# Nanobody against an ArsR family transcriptional regulator: a mutation-by-mutation tour

The target is an ArsR family transcriptional regulator from Alphaproteobacteria, and the binder is a nanobody. Both are numbered sequentially along the chains shown.

Target sequence: MNVREMIPASGKAADLLRSLSHPQRLLVLCALGKDERSVAELRELLGIDQVPMSQQLMRLRADGLVESRRDGTTAYYRITRPEVLTVVEALHSAFCR

Starting nanobody: QVQLVESGGGLVQAGGSLRLSCAASGSISSIIVMGWYRQAPGKQRDFLAVIQINGNTDYADSVKGRFTISRDNAKNTAYLQMNSLKVEDTAVYYCAAMDAAGGNELYWGQGTQVTVSS

The predicted pose of the binder on its target:
């Protein structure tokens, strides 16, 4: 591994890890995966109430890990950055089988 | 459909204080979460603080103890009291809010400049 390549990227990588350092945010990202889901679907899948879900979605969107689109009165969320998927998949592999 | 307007930014000397306000207006159902972020030139937008409709708060470690978020639910307004300001706190400060209507749409303000001089 070339440490010199990591020096300019280390800040962005650390910011990503800070964004992921909450159990509910990790669960949201796992539930999304490569799919698109509404807030209602995420709440039903994860058993997370509206206020804490909204706080985590605000953080994820503000940090640029997910984006939303509106269809009528419904907002749908999806992961937009491939490196987020890579990290989430690695965590799933490490802890869930 | 919801507009957020920040105010209270400006120039302040290191060690000083500022209080930012963020007022929500428009077609509001219920602003269930409000928060503050900042972005310095050339850097990513950083989380600072968040407050839920029930008053529960959370802070980034970098500002804990110096910054205090509060809200007035009747006015749909959040505040950020910033004490012991440092030159590295220089940034554009953005308010964010989620409204309960429609599936929790996220709104951003236009930002207010805070400049801390030594």
């Amino acid at each position: 591994m070339n440490v010199r390549e990591m020096i300019p990227a280390s800040g962005k990588a650390a910011d990503l890890l800070r964004s992921l350092s909450h159990p509910q945010r990790l669960l949201v990202l796992c539930a999304l995966g490569k799919d698109e889901r509404s807030v209602a679907e995420l709440r039903e899948l994860l058993g997370i109430d509206q206020v804490p879900m909204s706080q985590q979605l605000m953080r994820l969107r503000a940090d640029g890990l997910v984006e939303s689109r509106r269809d009528g009165t419904t907002a749908y969320y999806r992961i937009t950055r491939p490196e987020v998927l890579t990290v989430v998949e690695a965590l799933h592999s490490a802890f869930c089988r | 459909q919801v507009q957020l307007v920040e105010s209270g930014g400006g120039l302040v000397q290191a060690g000083g204080s500022l209080r930012l306000s963020c007022a929500a207006s428009g077609s509001i159902s219920s602003i269930i979460v409000m928060g503050w972020y900042r972005q310095a030139p050339g850097k990513q937008r950083d989380f600072l603080a968040v407050i839920q409709i029930n008053g529960n708060t959370d802070y980034a470690d970098s500002v804990k103890g110096r910054f205090t978020i509060s809200r007035d639910n009747a006015k749909n307004t959040a505040y950020l009291q910033m004490n012991s300001l440092k030159v590295e706190d220089t940034a554009v400060y953005y308010c964010a809010a989620m409204d309960a209507a429609g599936g929790n749409e996220l709104y951003w303000g236009q930002g207010t400049q805070v400049t801390v001089s030594s």

## The site and the starting contacts

ArsR family proteins typically bind DNA through a winged helix-turn-helix fold. The site here combined helix residues, chiefly Q50 to M58 and R59 to D63, with a strand region around S68 to Y77. Every structure and every binding outcome below was computed, not measured in a lab.

In the starting model, the binder's I32 and V33 (CDR1) lay against the target's Q50, S54, Q55 and M58. From CDR2, V50 and Q52 reached Q55, and Q52 also met V51. CDR3 supplied A96, M98 and L106 around M58, N104 near V39, Q50 and Y77, and E105 in a salt bridge with R70. Framework residues Y37, F47 and W108 covered R59 and A62.

Each design below changed the working design, meaning the best predicted so far. A mutation was carried forward only if the predicted binding improved.

## The hydrophobic patch around M58

**V33I + L106I**

Scored V33I + L106I. Verdict: a predicted loss, so the working design stayed as it was. V33 had packed against the target's S54, Q55 and M58, and L106 against M58 and R61. The model of the variant was too uncertain to show where the isoleucines went. Both swaps kept the side chains greasy, so the likelier problem was a change of shape in a close-fitting patch, though the pair can't be separated.

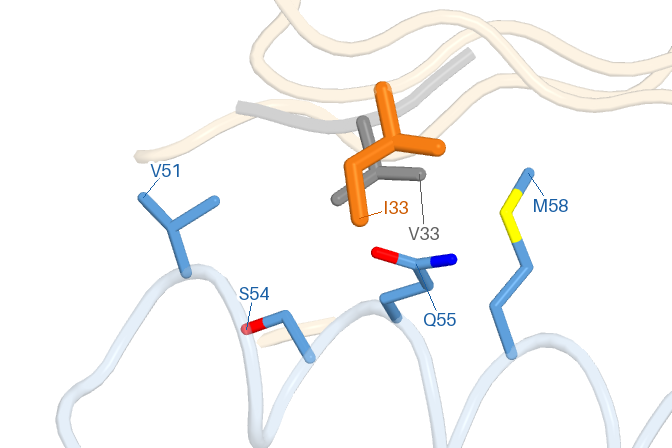
Close-up of V33I with the target's V51, S54, Q55 and M58; the old side chain is gray, the new one orange and the target residues blue. The close-ups each come from a single predicted structure, whose polar contacts are dashed; the text goes by what most predictions agree on, which may be fewer bonds.

**M98L + G102E + N104G**

For the M98L + G102E + N104G variant, we'd expect binding to be weaker than the working design's, and it was not kept. M98 had packed on the target's S54 and M58. N104 had touched V39 and hydrogen-bonded to Q50, with a backbone hydrogen bond to Y77, while G102 only grazed R70, T73 and A75. No dependable new contacts could be read. Glycine has no side chain to replace what asparagine offered at 104, which may be part of the cost, but three mutations came together.

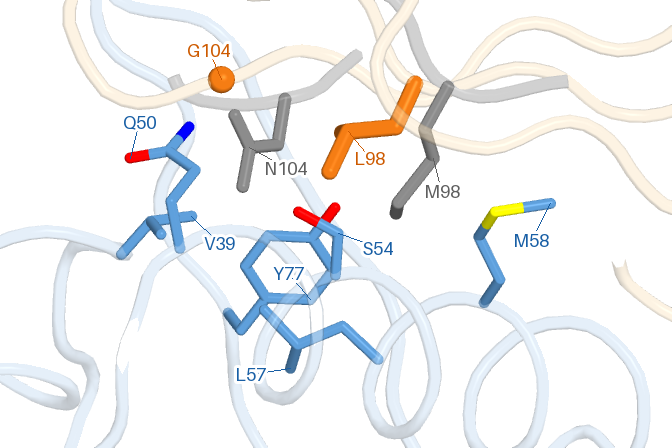
Close-up of M98L and N104G with the target's V39, Q50, S54, L57, M58 and Y77.

**V33Q**

Once V33Q was in the sequence, predicted affinity was lower, and valine stayed. This mutation was made alone, so the loss belongs to position 33. The valine had sat against S54, Q55 and M58 of the target; the glutamine's placement could not be trusted. A plausible reason is that a longer, polar side chain suits the contact with M58 less well than a compact, nonpolar one.

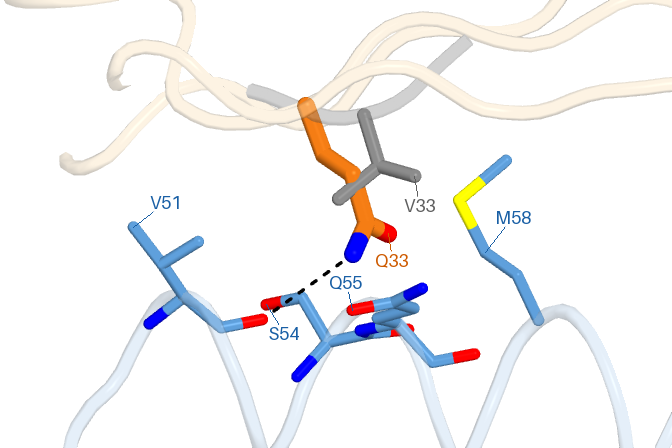
Close-up of V33Q with the target's V51, S54, Q55 and M58.

**A96Y + L106Q**

With A96Y + L106Q, the predicted hold of the binder on the target loosened, and the working design was unchanged. A96 had rested on the target's M58, and L106 on M58 and R61. The variant gave no reliable picture of the new contacts. Tyrosine is far bulkier than alanine and glutamine is polar where leucine was not; either could have disturbed the packing around M58.

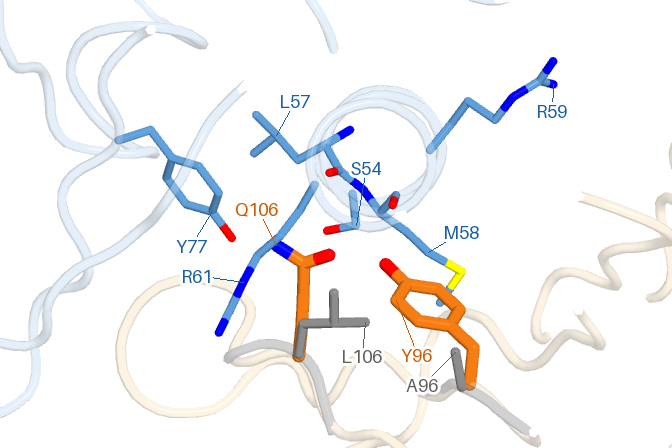
Close-up of L106Q and A96Y, laid onto the earlier design's pose, with the target's S54, L57, M58, R59, R61 and Y77.

**A96S**

Incorporating A96S was predicted to reduce affinity, so alanine remained. Serine is only slightly larger than alanine, but it brings a hydroxyl group to a position that had packed on the target's M58. Its modelled contacts were not dependable. The added polarity beside a nonpolar methionine is the likeliest reason, offered as an inference.

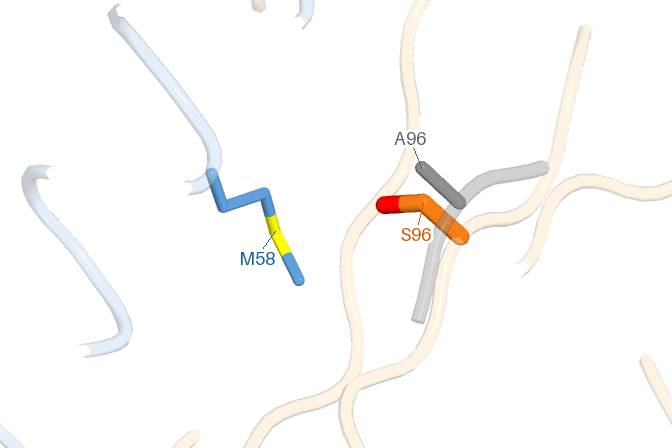
Close-up of A96S with the target's M58.

## The CDR3 tip and the CDR2 edge

**G102E**

Predicted affinity for the target after G102E: much improved. The mutation was carried forward. G102 had lightly touched the target's R70, T73 and A75, and E102 touched only T73, just as lightly. Elsewhere, the backbone of N104 gained a hydrogen bond to R61. These contacts are thin support for so large a gain. A negative charge near an arginine-bearing strand may have helped, but the model showed no salt bridge from E102.

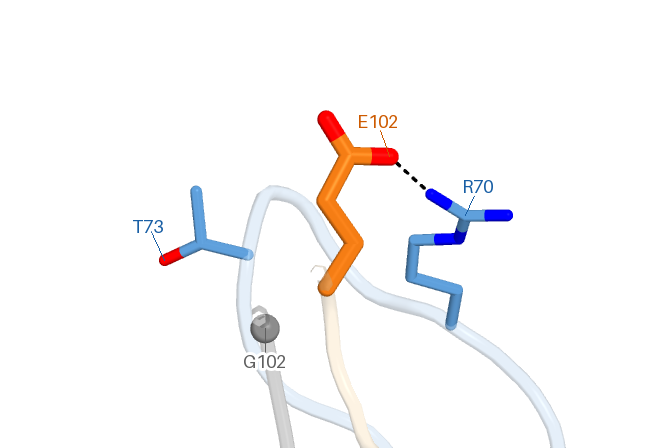
Close-up of G102E with the target's R70 and T73.

**Q52W + A97I + E105Q**

Scored Q52W + A97I + E105Q. Verdict: a large predicted loss, with the G102E design kept. Q52 had packed on the target's V51 and hydrogen-bonded to Q55, A97 had skimmed M58, and E105 had held its salt bridge with R70. None of the replacements could be placed with confidence. Added bulk at 52 and 97 may have upset the fit, but the charge lost at 105 changed at the same time, so the blame can't be assigned.

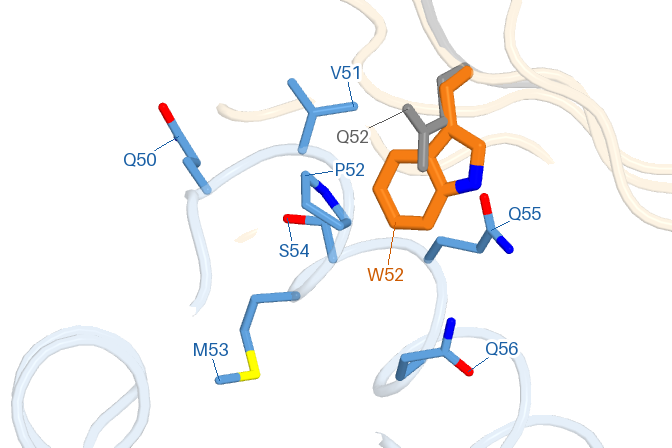
Close-up of Q52W, laid onto the earlier design's pose, with the target's Q50, V51, P52, M53, S54, Q55 and Q56.

**Q52D + E102G + E105I**

For the Q52D + E102G + E105I variant, we'd expect binding to be stronger than the working design's, and all three mutations were kept. This returned position 102 to its original glycine. D52 preserved both the packing on the target's V51 and the hydrogen bond to Q55, which suggests that a shorter polar side chain still fits there. G102 brushed T73, T74 and A75. I105 gave up the salt bridge and only grazed R70. Y37 gained a hydrogen bond to D63 and L106 packed on A62, while N104 lost a hydrogen bond to S54. Nothing isolates which mutation helped.

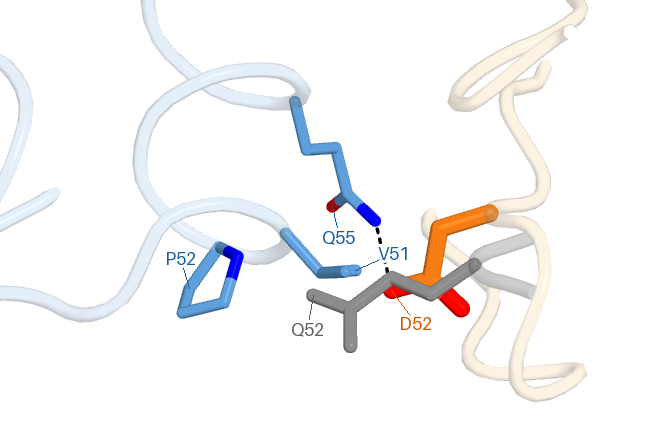
Close-up of Q52D with the target's V51, P52 and Q55.

## M98, N56 and A97

**M98Q**

Once M98Q was in the sequence, predicted affinity was much lower, and methionine stayed. In the working design, M98 packed on the target's M58. The glutamine had no trustworthy position. The two side chains are similar in length, so polarity is the likelier culprit: an amide is a poor stand-in for a greasy side chain against another methionine.

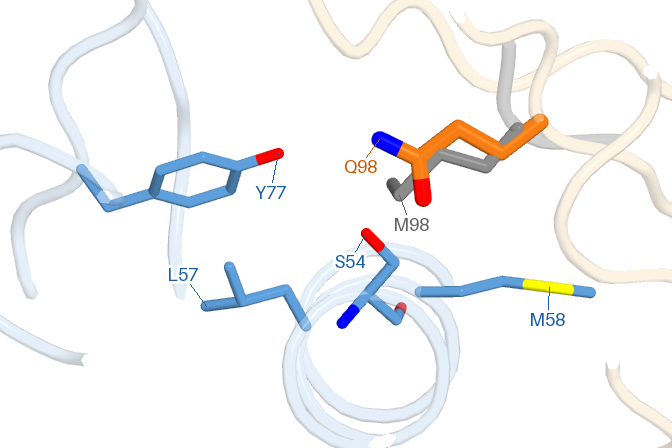
Close-up of M98Q with the target's S54, L57, M58 and Y77.

**N56T + A97V**

With N56T + A97V, the predicted hold of the binder on the target loosened greatly, and neither mutation was kept. Both positions made only light contact before and after, 56 with the target's Q55 and 97 with M58. Elsewhere, I32 gained packing on Q50 and N104 a hydrogen bond to S54, while Y37 lost its hydrogen bond to D63. Those changes don't account for so large a drop, and the pair was not tested separately.

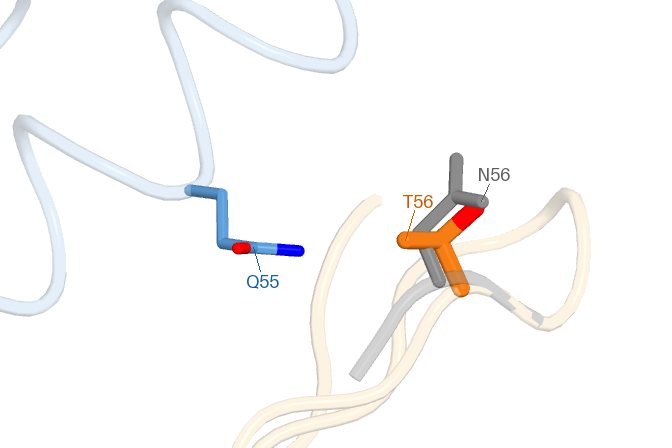
Close-up of N56T with the target's Q55.

## Positions 32 and 104, and the strand beyond

**I32L + N104L**

Incorporating I32L + N104L was predicted to boost affinity, and both leucines joined the working design. I32 had packed on the target's V51 and S54; L32 packed on Q50 and S54. N104 had made only light contact with V39, S54, L57, R61 and Y77, whereas L104 packed on V39 and S54, with a backbone hydrogen bond to Y77. D52 now also packed on Q55, the backbone of N56 hydrogen-bonded to Q55, and M98 packed on L57. A nonpolar side chain probably suits the neighborhood of V39 better than asparagine, though the two mutations share the credit.

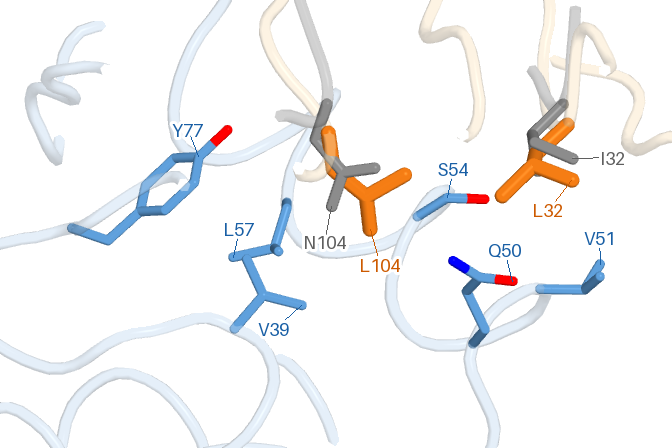
Close-up of N104L and I32L with the target's V39, Q50, V51, S54, L57 and Y77.

**A101Y + I105Y**

Predicted affinity for the target after A101Y + I105Y: reduced. The working design kept A101 and I105. A101 had no steady partner, while Y101 packed on the target's T73. I105 had packed on R70 and A75; Y105 packed on R69 and R70 instead. L104 also picked up packing on Q50, M53 and L57. On contacts alone this looked like a richer interface, so they don't explain the loss.

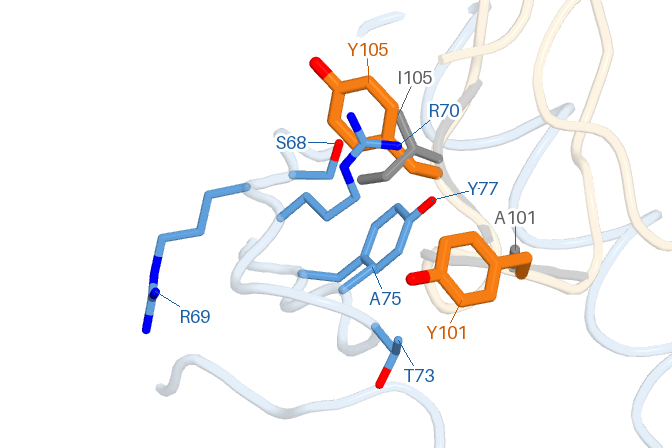
Close-up of I105Y and A101Y with the target's S68, R69, R70, T73, A75 and Y77.

## Return to the M58 patch

**A96K**

Scored A96K. Verdict: a large predicted loss, and alanine stayed. A96 had packed on the target's M58, and the model could not settle on a position for the lysine. A long, positively charged side chain in place of a small nonpolar one seems a poor match for the methionine.

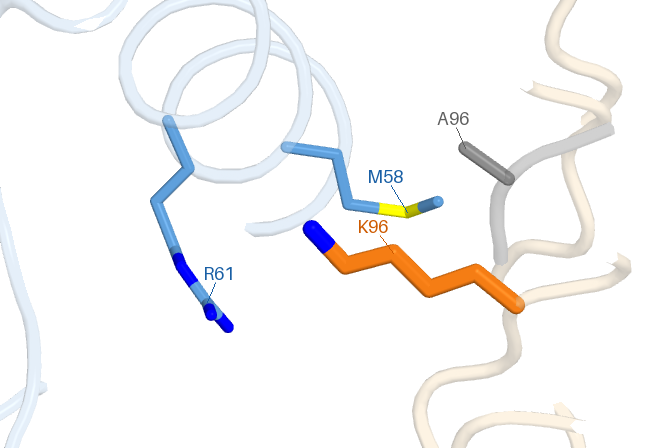
Close-up of A96K with the target's M58 and R61.

**M98N + L106Y**

For the M98N + L106Y variant, we'd expect binding to be much weaker than the working design's, and it was dropped. M98 had packed on the target's S54, L57 and M58. N98 kept M58 and gained hydrogen bonds to S54, including its backbone. L106 had packed on M58, R61 and A62; Y106 packed on and hydrogen-bonded to R61 alone. L104 gained packing on Q50, but D52 lost its contacts with Q55, as did the backbone of N56. The new polar bonds probably did not make up for the lost nonpolar packing.

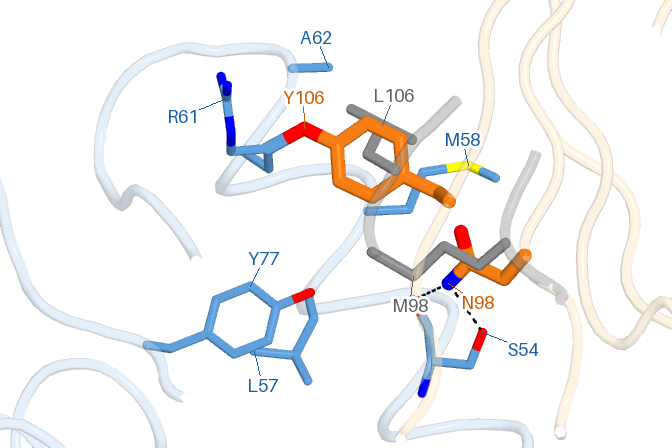
Close-up of M98N and L106Y with the target's S54, L57, M58, R61, A62 and Y77.

## CDR2 at V51, and L32 once more

**I53F + D58L**

Once I53F + D58L was in the sequence, predicted affinity was much lower, and the original pair stayed. I53 had packed on the target's V51, while D58 had no steady partner. Neither new side chain could be located reliably. Phenylalanine's larger ring may not fit where isoleucine did, but D58L could also have contributed.

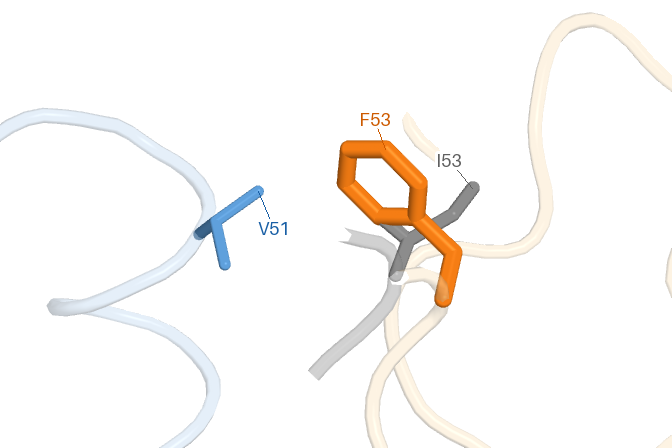
Close-up of I53F with the target's V51.

**L32D + Y107D**

With L32D + Y107D, the predicted hold of the binder on the target loosened greatly, and the working design stood. L32 had packed on the target's Q50 and S54; D32 merely grazed Q50. Y107 had brushed R70, and D107 touched nothing steadily. The whole pose shifted: L104 gained packing on R61, while D52 and the backbone of N56 lost their contacts with Q55. A charged side chain probably can't replace leucine's packing at 32, though Y107D may have played a part.

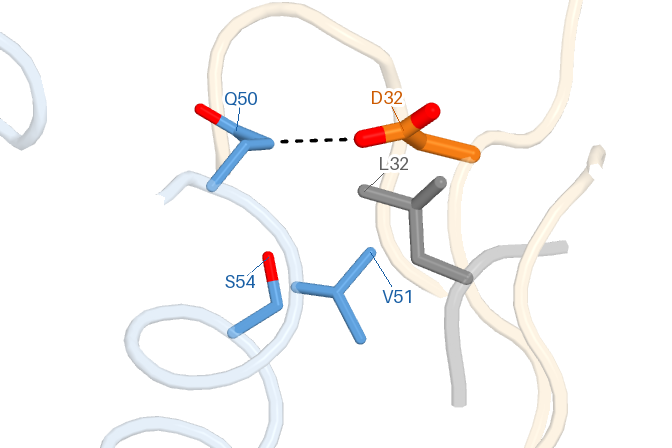
Close-up of L32D with the target's Q50, V51 and S54.

## The final design

The best predicted design carried I32L, Q52D, N104L and E105I relative to the start. Its binding was predicted to be much stronger than the starting design's, and its interface was modelled with confidence.

Final nanobody: QVQLVESGGGLVQAGGSLRLSCAASGSISSILVMGWYRQAPGKQRDFLAVIDINGNTDYADSVKGRFTISRDNAKNTAYLQMNSLKVEDTAVYYCAAMDAAGGLILYWGQGTQVTVSS

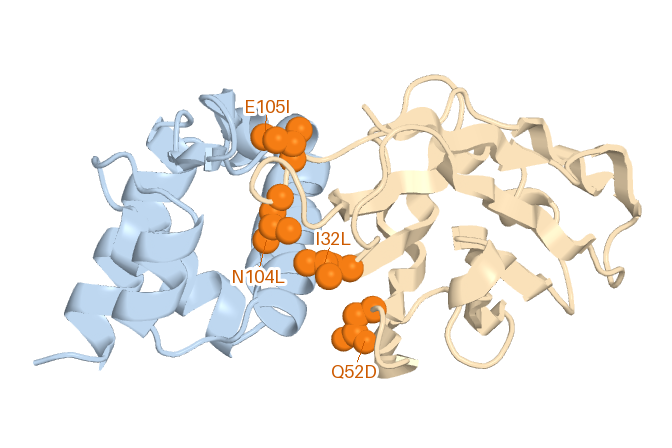
The whole final complex, with the target in pale blue, the binder in pale orange and the side chains that differ from the start as orange spheres.

## What this target wants from a binder

The predictions favor a compact, nonpolar center built around the target's M58. Small alanine at 96 and valine at 33 are the best-supported choices: serine or lysine at 96, and glutamine at 33, each lowered predicted affinity on its own. Methionine at 98 also looks important, since glutamine alone cost a great deal; leucine and asparagine fared poorly too, but only in combinations. Leucine at 106 outlasted isoleucine, glutamine and tyrosine, all likewise tested alongside other mutations.

Around that center, leucines at 32 and 104 are favored as a pair, reaching Q50, S54 and V39. At 52, a short polar side chain that can hydrogen-bond to Q55 fits the predictions, and isoleucine at 53 is worth keeping against V51. Near R70, position 105 is less clear-cut: glutamate formed a salt bridge, yet isoleucine belonged to a better combination. Glutamate at 102 helped in one setting, and its removal was part of a later gain, so its value seems to depend on its surroundings.

What the predictions warn against is polar or charged side chains facing M58, and, more tentatively, added bulk at 52, 53 and 97. They also caution against counting contacts, since the tyrosines at 101 and 105 added some and still lost ground.